Designing a minibinder against bacterial gluconokinase

The target is a bacterial gluconokinase, with this sequence: MGVSGSGKSLIGSGLAARHGWVFVDGDDLHPEANVAKMAAGIPLTDADRWPWLDAVAATLAGSPGGIVVACSALRRVYRDRIRAAAPDAVFVELAGSRELLWERMTARPGHFMPASLLDSQLATLEPLAPDEAGVIVSIDGPPAEVLARVDAAVTPRPPVI

The starting binder is a 76-residue miniprotein: RRYTLYARLEYEARSEEQRRLMEEQAEDMISILRRIGKKFIRESRVRRVRFPALLRLEDEEGREFPGRLEVELVEN

Backbone model:
């Protein structure tokens, strides 16, 4: 989990590849109604998110061979919903300073994100609490070092979000 | 390739609205899990996958009502 630009897809797919696990982008789990709303520029409500989060949780719970799902899951209430349906899920928060996240996003070719979107995501972010099953991992350093930290923190606890 | 999908939905509804909402959400979930199940079978080289899903919906009065859905996808 983490904000856009934190490396959820890069680190998540790398972790899955290391272990022969399946990688799923959580954005692929939206029902058609949510896709239509996003295409029309209409913001999603929490009522719109519940079916999506239920799909994330069902995917995690149904994959005993190991799976990584890239999902922002920025608020604790979203994570609590996932955990209720997938109690074995381990959350990995990819954390970095605003400066580092901005630097990473602006360095990516063909990727565009306004500063206002990053700030909105950071304002929404409720970091993993100490009582949550998960780990916070710094994105400082090259991707290979970040992946090694994530791998050390989650082994042997699939499925991972 | 050919796939067989099995789905089982258990819920209690107190109104026609609750029944309709649950059945619509379950149809959406089955559609999603069919797509993901095909991806999982292909990428993991397994013949079957099963997804438990807990659905918690709200009606117009804000009442929460649960449903349990189980979806299994089998490659033939």
């Amino acid at each position: 989990m983490g904000v856009s630009g934190s490396g959820k897809s890069l680190i998540g797919s790398g972790l899955a590849a290391r272990h022969g696990w399946v990688f799923v982008d959580g954005d692929d789990l939206h029902p058609e109604a949510n896709v239509a709303k996003m295409a029309a520029g209409i913001p999603l409500t929490d009522a719109d998110r519940w079916p999506w989060l239920d799909a994330v949780a069902a995917t995690l719970a149904g994959s005993p061979g190991g799976i990584v799902v890239a999902c922002s899951a920025l608020r604790r209430v979203y994570r609590d919903r996932i955990r209720a349906a997938a109690p074995d899920a381990v959350f990995v928060e990819l954390a970095g300073s605003r400066e580092l996240l901005w630097e990473r996003m602006t360095a990516r070719p063909g990727h565009f994100m306004p500063a206002s979107l990053l700030d909105s995501q950071l304002a929404t972010l409720e970091p993993l609490a100490p009582d949550e099953a998960g780990v916070i991992v710094s994105i400082d350093g090259p991707p290979a070092e970040v992946l090694a930290r994530v791998d050390a923190a989650v082994t042997p606890r699939p499925p991972v979000i | 390739r050919r796939y067989t999908l099995y789905a089982r939905l258990e819920y209690e509804a107190r109104s026609e609205e609750q029944r309709r909402l649950m059945e619509e959400q379950a149809e959406d979930m089955i559609s999603i899990l069919r797509r993901i199940g095909k991806k999982f079978i292909r990428e993991s080289r397994v013949r079957r996958v099963r997804f438990p899903a807990l659905l918690r919906l709200e009606d117009e009065e804000g009442r929460e009502f649960p449903g349990r859905l189980e979806v299994e996808l089998v490659e033939n």

All structures and binding effects described here come from computation, not measurement.

The first design carries Q25N/I32V, which our calculations indicate strongly disfavors complex formation compared with the starting binder. Both positions lie in the binder's first helix, where Q25 rests against the target's P51 and I32 against its L29, P31 and A55. Each mutation shortens a side chain by one carbon, and the model can no longer place the binder with confidence. Lost reach is a plausible cause, though either mutation could be responsible. The starting binder remains the incumbent, our best design so far.

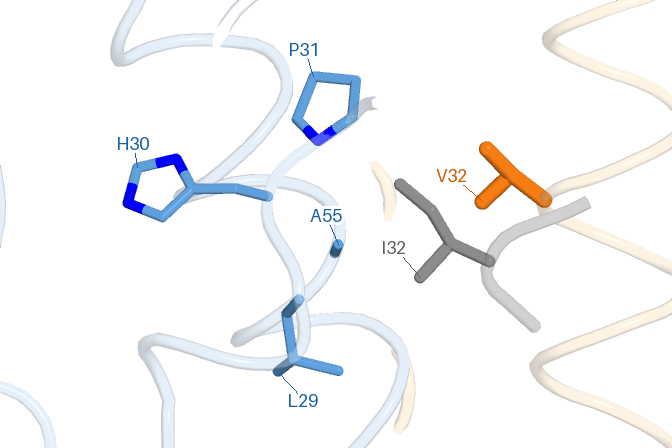
I32V laid onto the earlier design's pose near target residues L29, H30, P31 and A55, with the old side chain gray, the new one orange and the target's residues blue. These views use one predicted model apiece and draw its polar contacts as dashes; the text follows the consensus of the predictions, so the two can differ.

With T4S/F40I/L69M, the complex is likely far looser than with the incumbent, and no reliable pose emerges. The binder's T4 and L69 are strand residues without steady target contacts, while its F40, on the helix, lies against the target's V22 and S63. Losing that broad aromatic ring is the obvious suspect, but the strand mutations could also disturb the binder's fold.

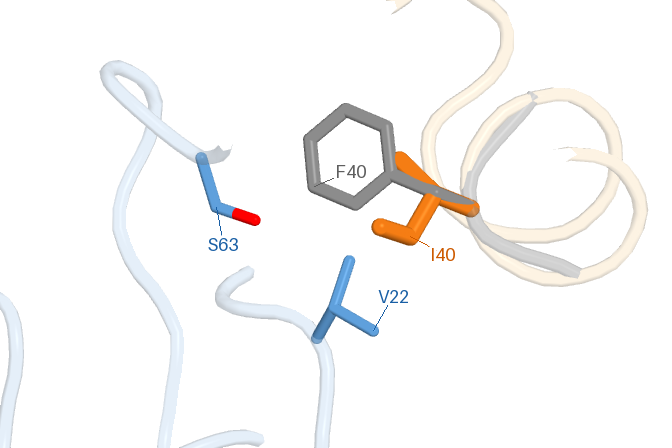
F40I overlaid on the earlier pose, with target residues V22 and S63.

E60S is flagged for a large predicted loss of affinity. The binder's E60 sits in a loop and has no lasting contact with the target, yet serine there leaves the binding position uncertain. The contacts don't explain this result.

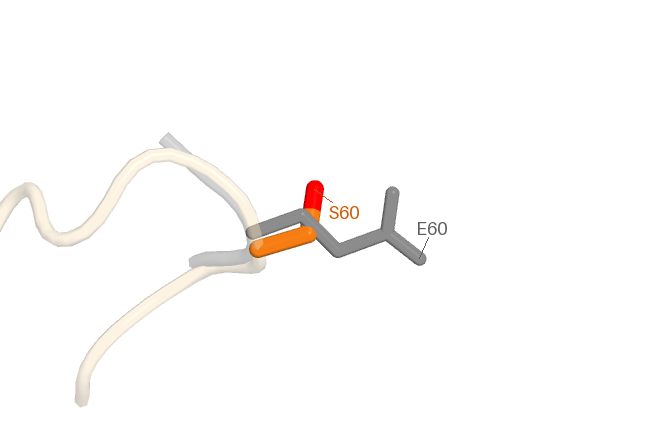
E60S overlaid on the earlier pose, with no target residue near enough to draw.

Swapped into the incumbent, M29A/K39Q/V49A severely impairs predicted binding. On the binder's helix, M29 lies across the target's D54 and A55, and K39 just brushes its F23. V49, in the binder's second strand, grazes the target's G62. The mutant has no dependable pose. Cutting methionine down to a methyl group probably gives up the most packing, although its effect is not isolated.

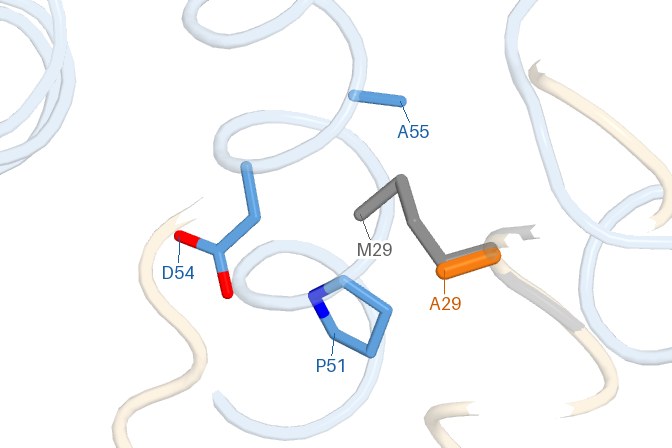
M29A overlaid on the earlier pose, with target residues P51, D54 and A55.

Our calculations indicate that P52S weighs heavily against complex formation. The binder's P52, in the second strand, sits against the target's A61, and with serine the model finds no convincing arrangement. Proline offers a compact nonpolar surface to alanine's methyl group and also restricts the backbone. Small, polar serine does neither.

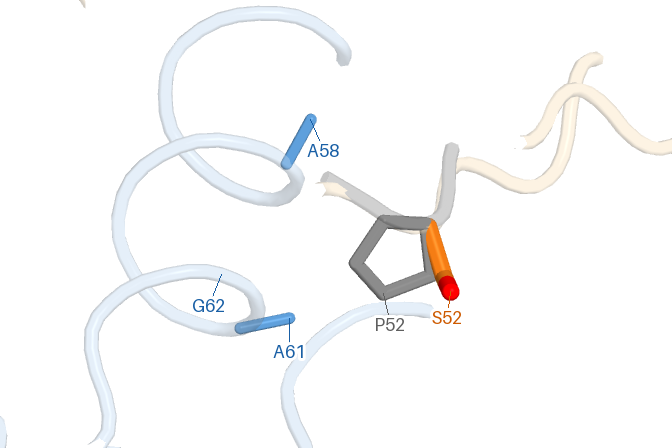
P52S overlaid on the earlier pose, with target residues A58, A61 and G62.

The complex bearing P52L is likely much looser than the incumbent's. Leucine keeps the position nonpolar, but the pose that held the binder's proline against the target's A61 again becomes uncertain. Taken with the serine result, this suggests that hydrophobicity is not enough, and that proline's ring shape or its hold on the backbone matters.

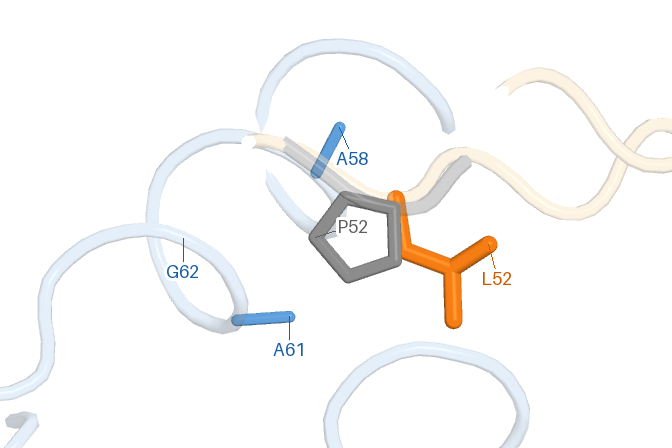
P52L overlaid on the earlier pose, with target residues A58, A61 and G62.

M29I/F40W/P52Y draws a flag for a steep predicted drop in affinity. It puts a branched side chain where the binder meets the target's D54 and A55, a larger ring by the target's V22 and S63, and tyrosine by its A61. No trustworthy pose results. Since replacing the proline alone has already been costly, this says little about isoleucine or tryptophan at the other positions.

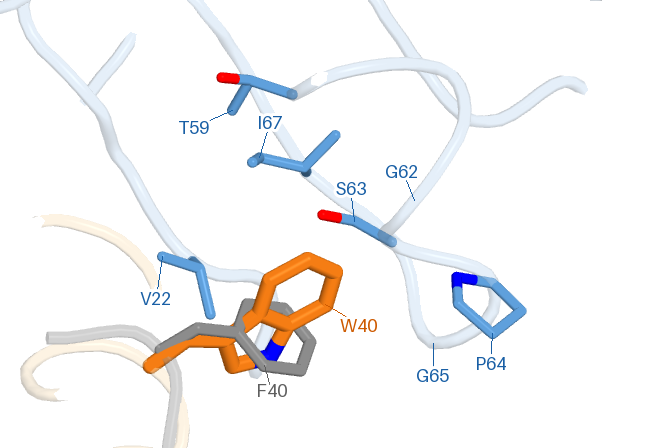
F40W overlaid on the earlier pose, with target residues V22, T59, G62, S63, P64, G65 and I67.

Introducing Q25N/R50E greatly weakens modelled binding and leaves the binder without a settled position. Its Q25 had packed against the target's P51, while its R50, in the second strand, only skimmed the target's G62. Q25N has now appeared in two poor designs, which hints that asparagine is too short, but the charge reversal at binder position 50 could matter as much.

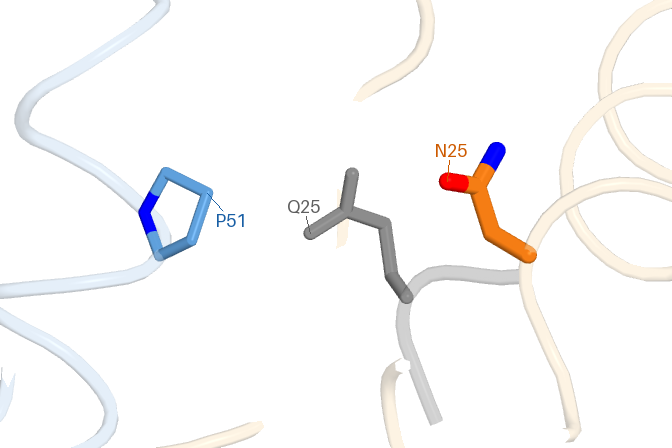
Q25N overlaid on the earlier pose, with target residue P51.

By our calculations, R50K/A53V favors complex formation. Lysine keeps both the positive charge and the glancing contact with the target's G62. Further along the same strand, the binder's A53 hardly reached the target's A58, whereas valine packs against it. The binder's R35 also gains a hydrogen bond to the backbone of the target's D28. Valine suits a strand and adds nonpolar surface, so it may be filling a small gap, though the two mutations are not tested apart. This design becomes the incumbent.

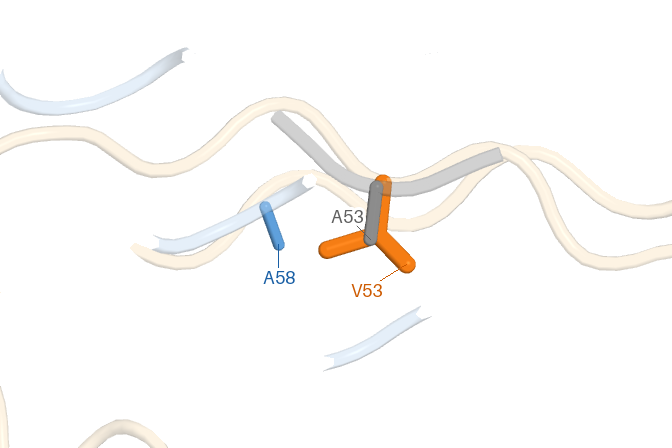
A53V with target residue A58.

The complex with Y6R is likely far tighter than with the incumbent. Binder position 6, in the first strand, makes no steady target contact as either tyrosine or arginine, and the differences appear elsewhere. The binder's F40 leaves the target's S63 and settles against P64, G65 and I67 while keeping V22. The binder's I32 loses touch with the target's P31. The mutation may act indirectly, shifting how the helix sits so that the phenyl ring finds a broader nonpolar patch. Y6R is carried forward.

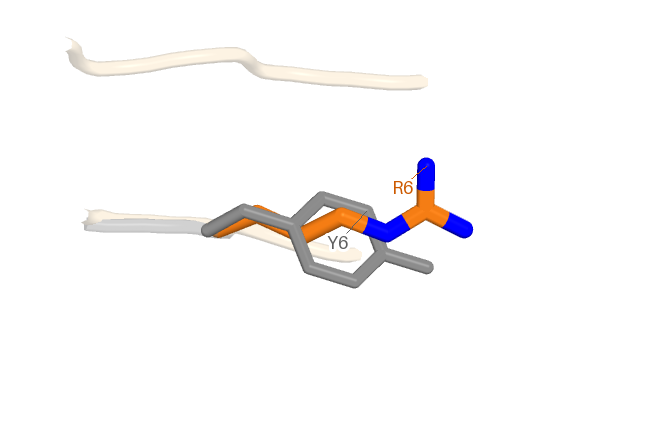
Y6R, with no target residue close enough to appear.

F40I, now on its own, is flagged for a predicted affinity loss. Where the binder's phenylalanine spanned the target's V22, P64, G65 and I67, isoleucine holds only P64. The binder's I32 regains the target's P31, but the backbone hydrogen bond between binder K50 and target S63 disappears, as does the packing of binder R56 on target R81. Both side chains are hydrophobic, so this patch seems to reward the ring's size and flat shape. Phenylalanine stays.

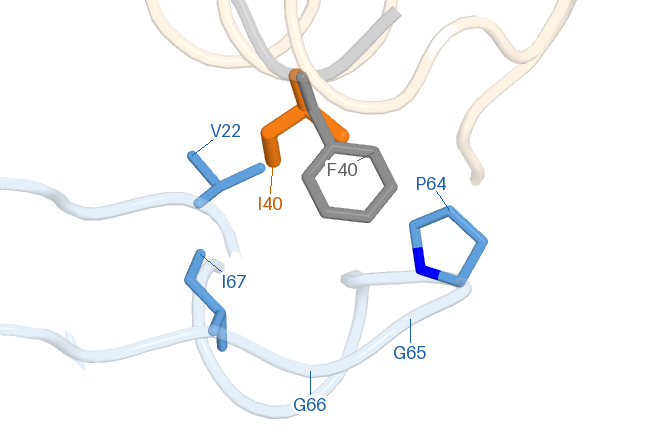
F40I with target residues V22, P64, G65, G66 and I67.

Placed in the incumbent, R48E/V53I sharply reduces predicted binding. In the binder's second strand, R48 lightly touched the target's S63 and P64, and V53 packed against its A58. The mutant cannot be positioned reliably. Isoleucine may overfill a space that valine fits, or the charge reversal may be to blame, and this design cannot separate the two.

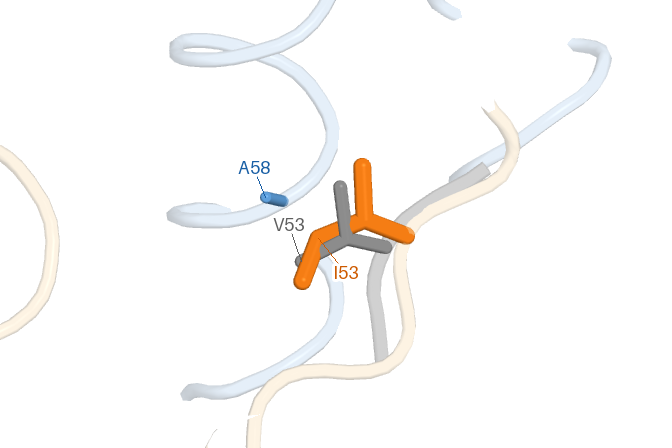
V53I with target residue A58.

Our calculations indicate that I36V/K50R/P66V promotes complex formation. On the binder's helix, I36 packed against the target's L29, while the smaller valine only brushes L29 and T59. The binder's I32 recovers its contact with the target's P31. Arginine returns to binder position 50 and keeps the hydrogen bond with the target's S63, which joins the two backbones and needs no particular side chain. Binder position 66, in the third strand, has no steady contact before or after. The helix may seat a little differently, or valine may suit the strand better than proline, but no mutation can be credited alone. All three pass into the new incumbent.

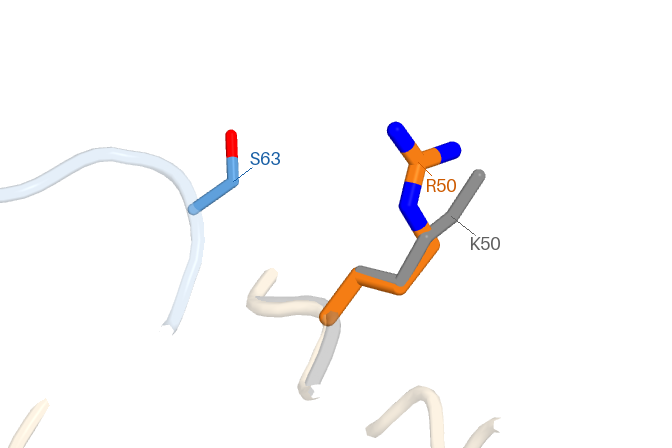
K50R with target residue S63.

The complex formed with R35F/E43D is likely much looser than with the incumbent, and its pose is uncertain. Both mutations fall on the binder's helix, where R35 hydrogen bonds to the backbone of the target's D28 and E43 packs against its V22. Phenylalanine's side chain cannot donate that bond, and aspartate keeps glutamate's charge with less reach. Either loss could contribute.

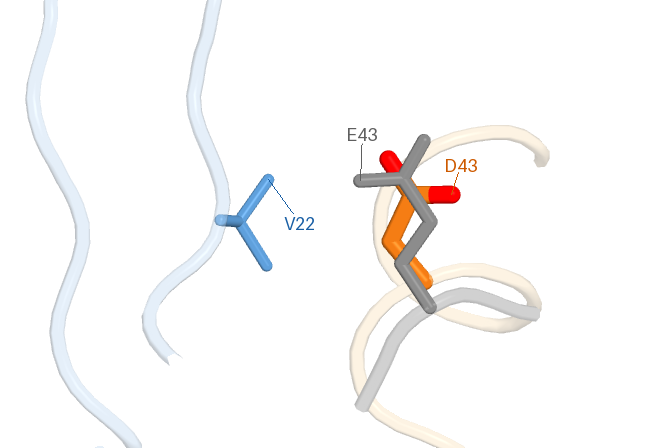
E43D with target residue V22.

The flag on L55E is a major predicted loss of affinity. The binder's L55, in the second strand, made only faint contact with the target's D54. Glutamate brings a negative charge close to that aspartate, and repulsion is the likely explanation. Even a position that adds little packing can be costly when its charge clashes with the surface opposite.

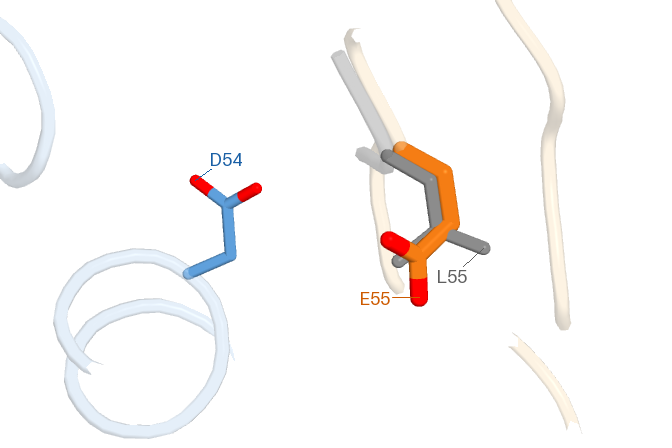
L55E with target residue D54.

Swapped into the incumbent, P52R/V53E badly impairs modelled binding and yields no credible pose. The binder's P52 and V53 had rested against the target's A61 and A58. Those alanines offer methyl groups and no complementary charge, so long charged side chains are probably a poor match. The loss of proline could also be sufficient by itself.

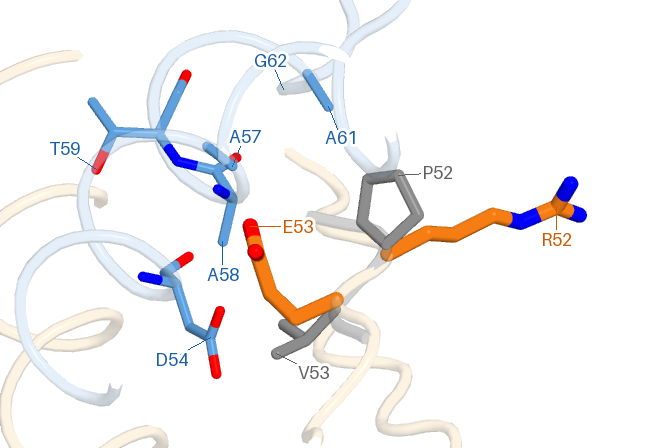
P52R/V53E overlaid on the earlier pose, with target residues D54, A57, A58, T59, A61 and G62.

The best design overall is the one produced by I36V/K50R/P66V. With arginine restored at binder position 50, it differs from the start by Y6R/I36V/A53V/P66V. It is predicted to bind far better than the starting binder, and its interface is modelled with confidence.

Its sequence is: RRYTLRARLEYEARSEEQRRLMEEQAEDMISILRRVGKKFIRESRVRRVRFPVLLRLEDEEGREFVGRLEVELVEN

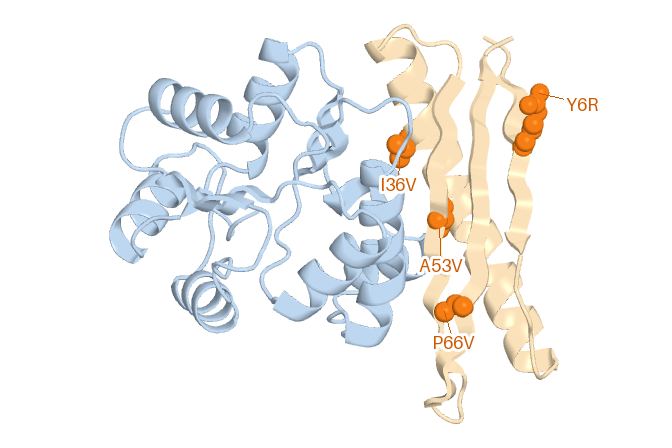
The whole final complex, with the target pale blue, the binder pale orange and the side chains that differ from the start as orange spheres.

The predictions favor a binder that covers this largely nonpolar surface with a helix and a strand. On the helix, the clearest preference is for phenylalanine at position 40, spread over the target's V22, P64, G65 and I67. The binder's Q25, M29, I32 and L33 supply medium to long side chains against the target's L29 and P31 and its helix from P51 to A58. The binder's R35 and K39 hydrogen bond to the target's backbone at D28 and F23, and its K39 and E43 also pack against the target's V22. Evidence for these other helix positions comes only from contacts or combined mutations.

On the strand, the predictions favor proline at position 52 against the target's A61 and, more tentatively, valine at 53 against its A58. The binder's F51 covers the target's T59 and G62. Position 50 bonds through its backbone to the target's S63 with either lysine or arginine, and the binder's R56 packs and hydrogen bonds with the target's R81 despite their like charges. Away from the interface, arginine is favored over tyrosine at binder position 6, and glutamate over serine at 60.

The mutations to avoid, by these predictions, are those that replace the binder's P52, trade its F40 ring for a smaller branched side chain, or put a negative charge beside the target's D54.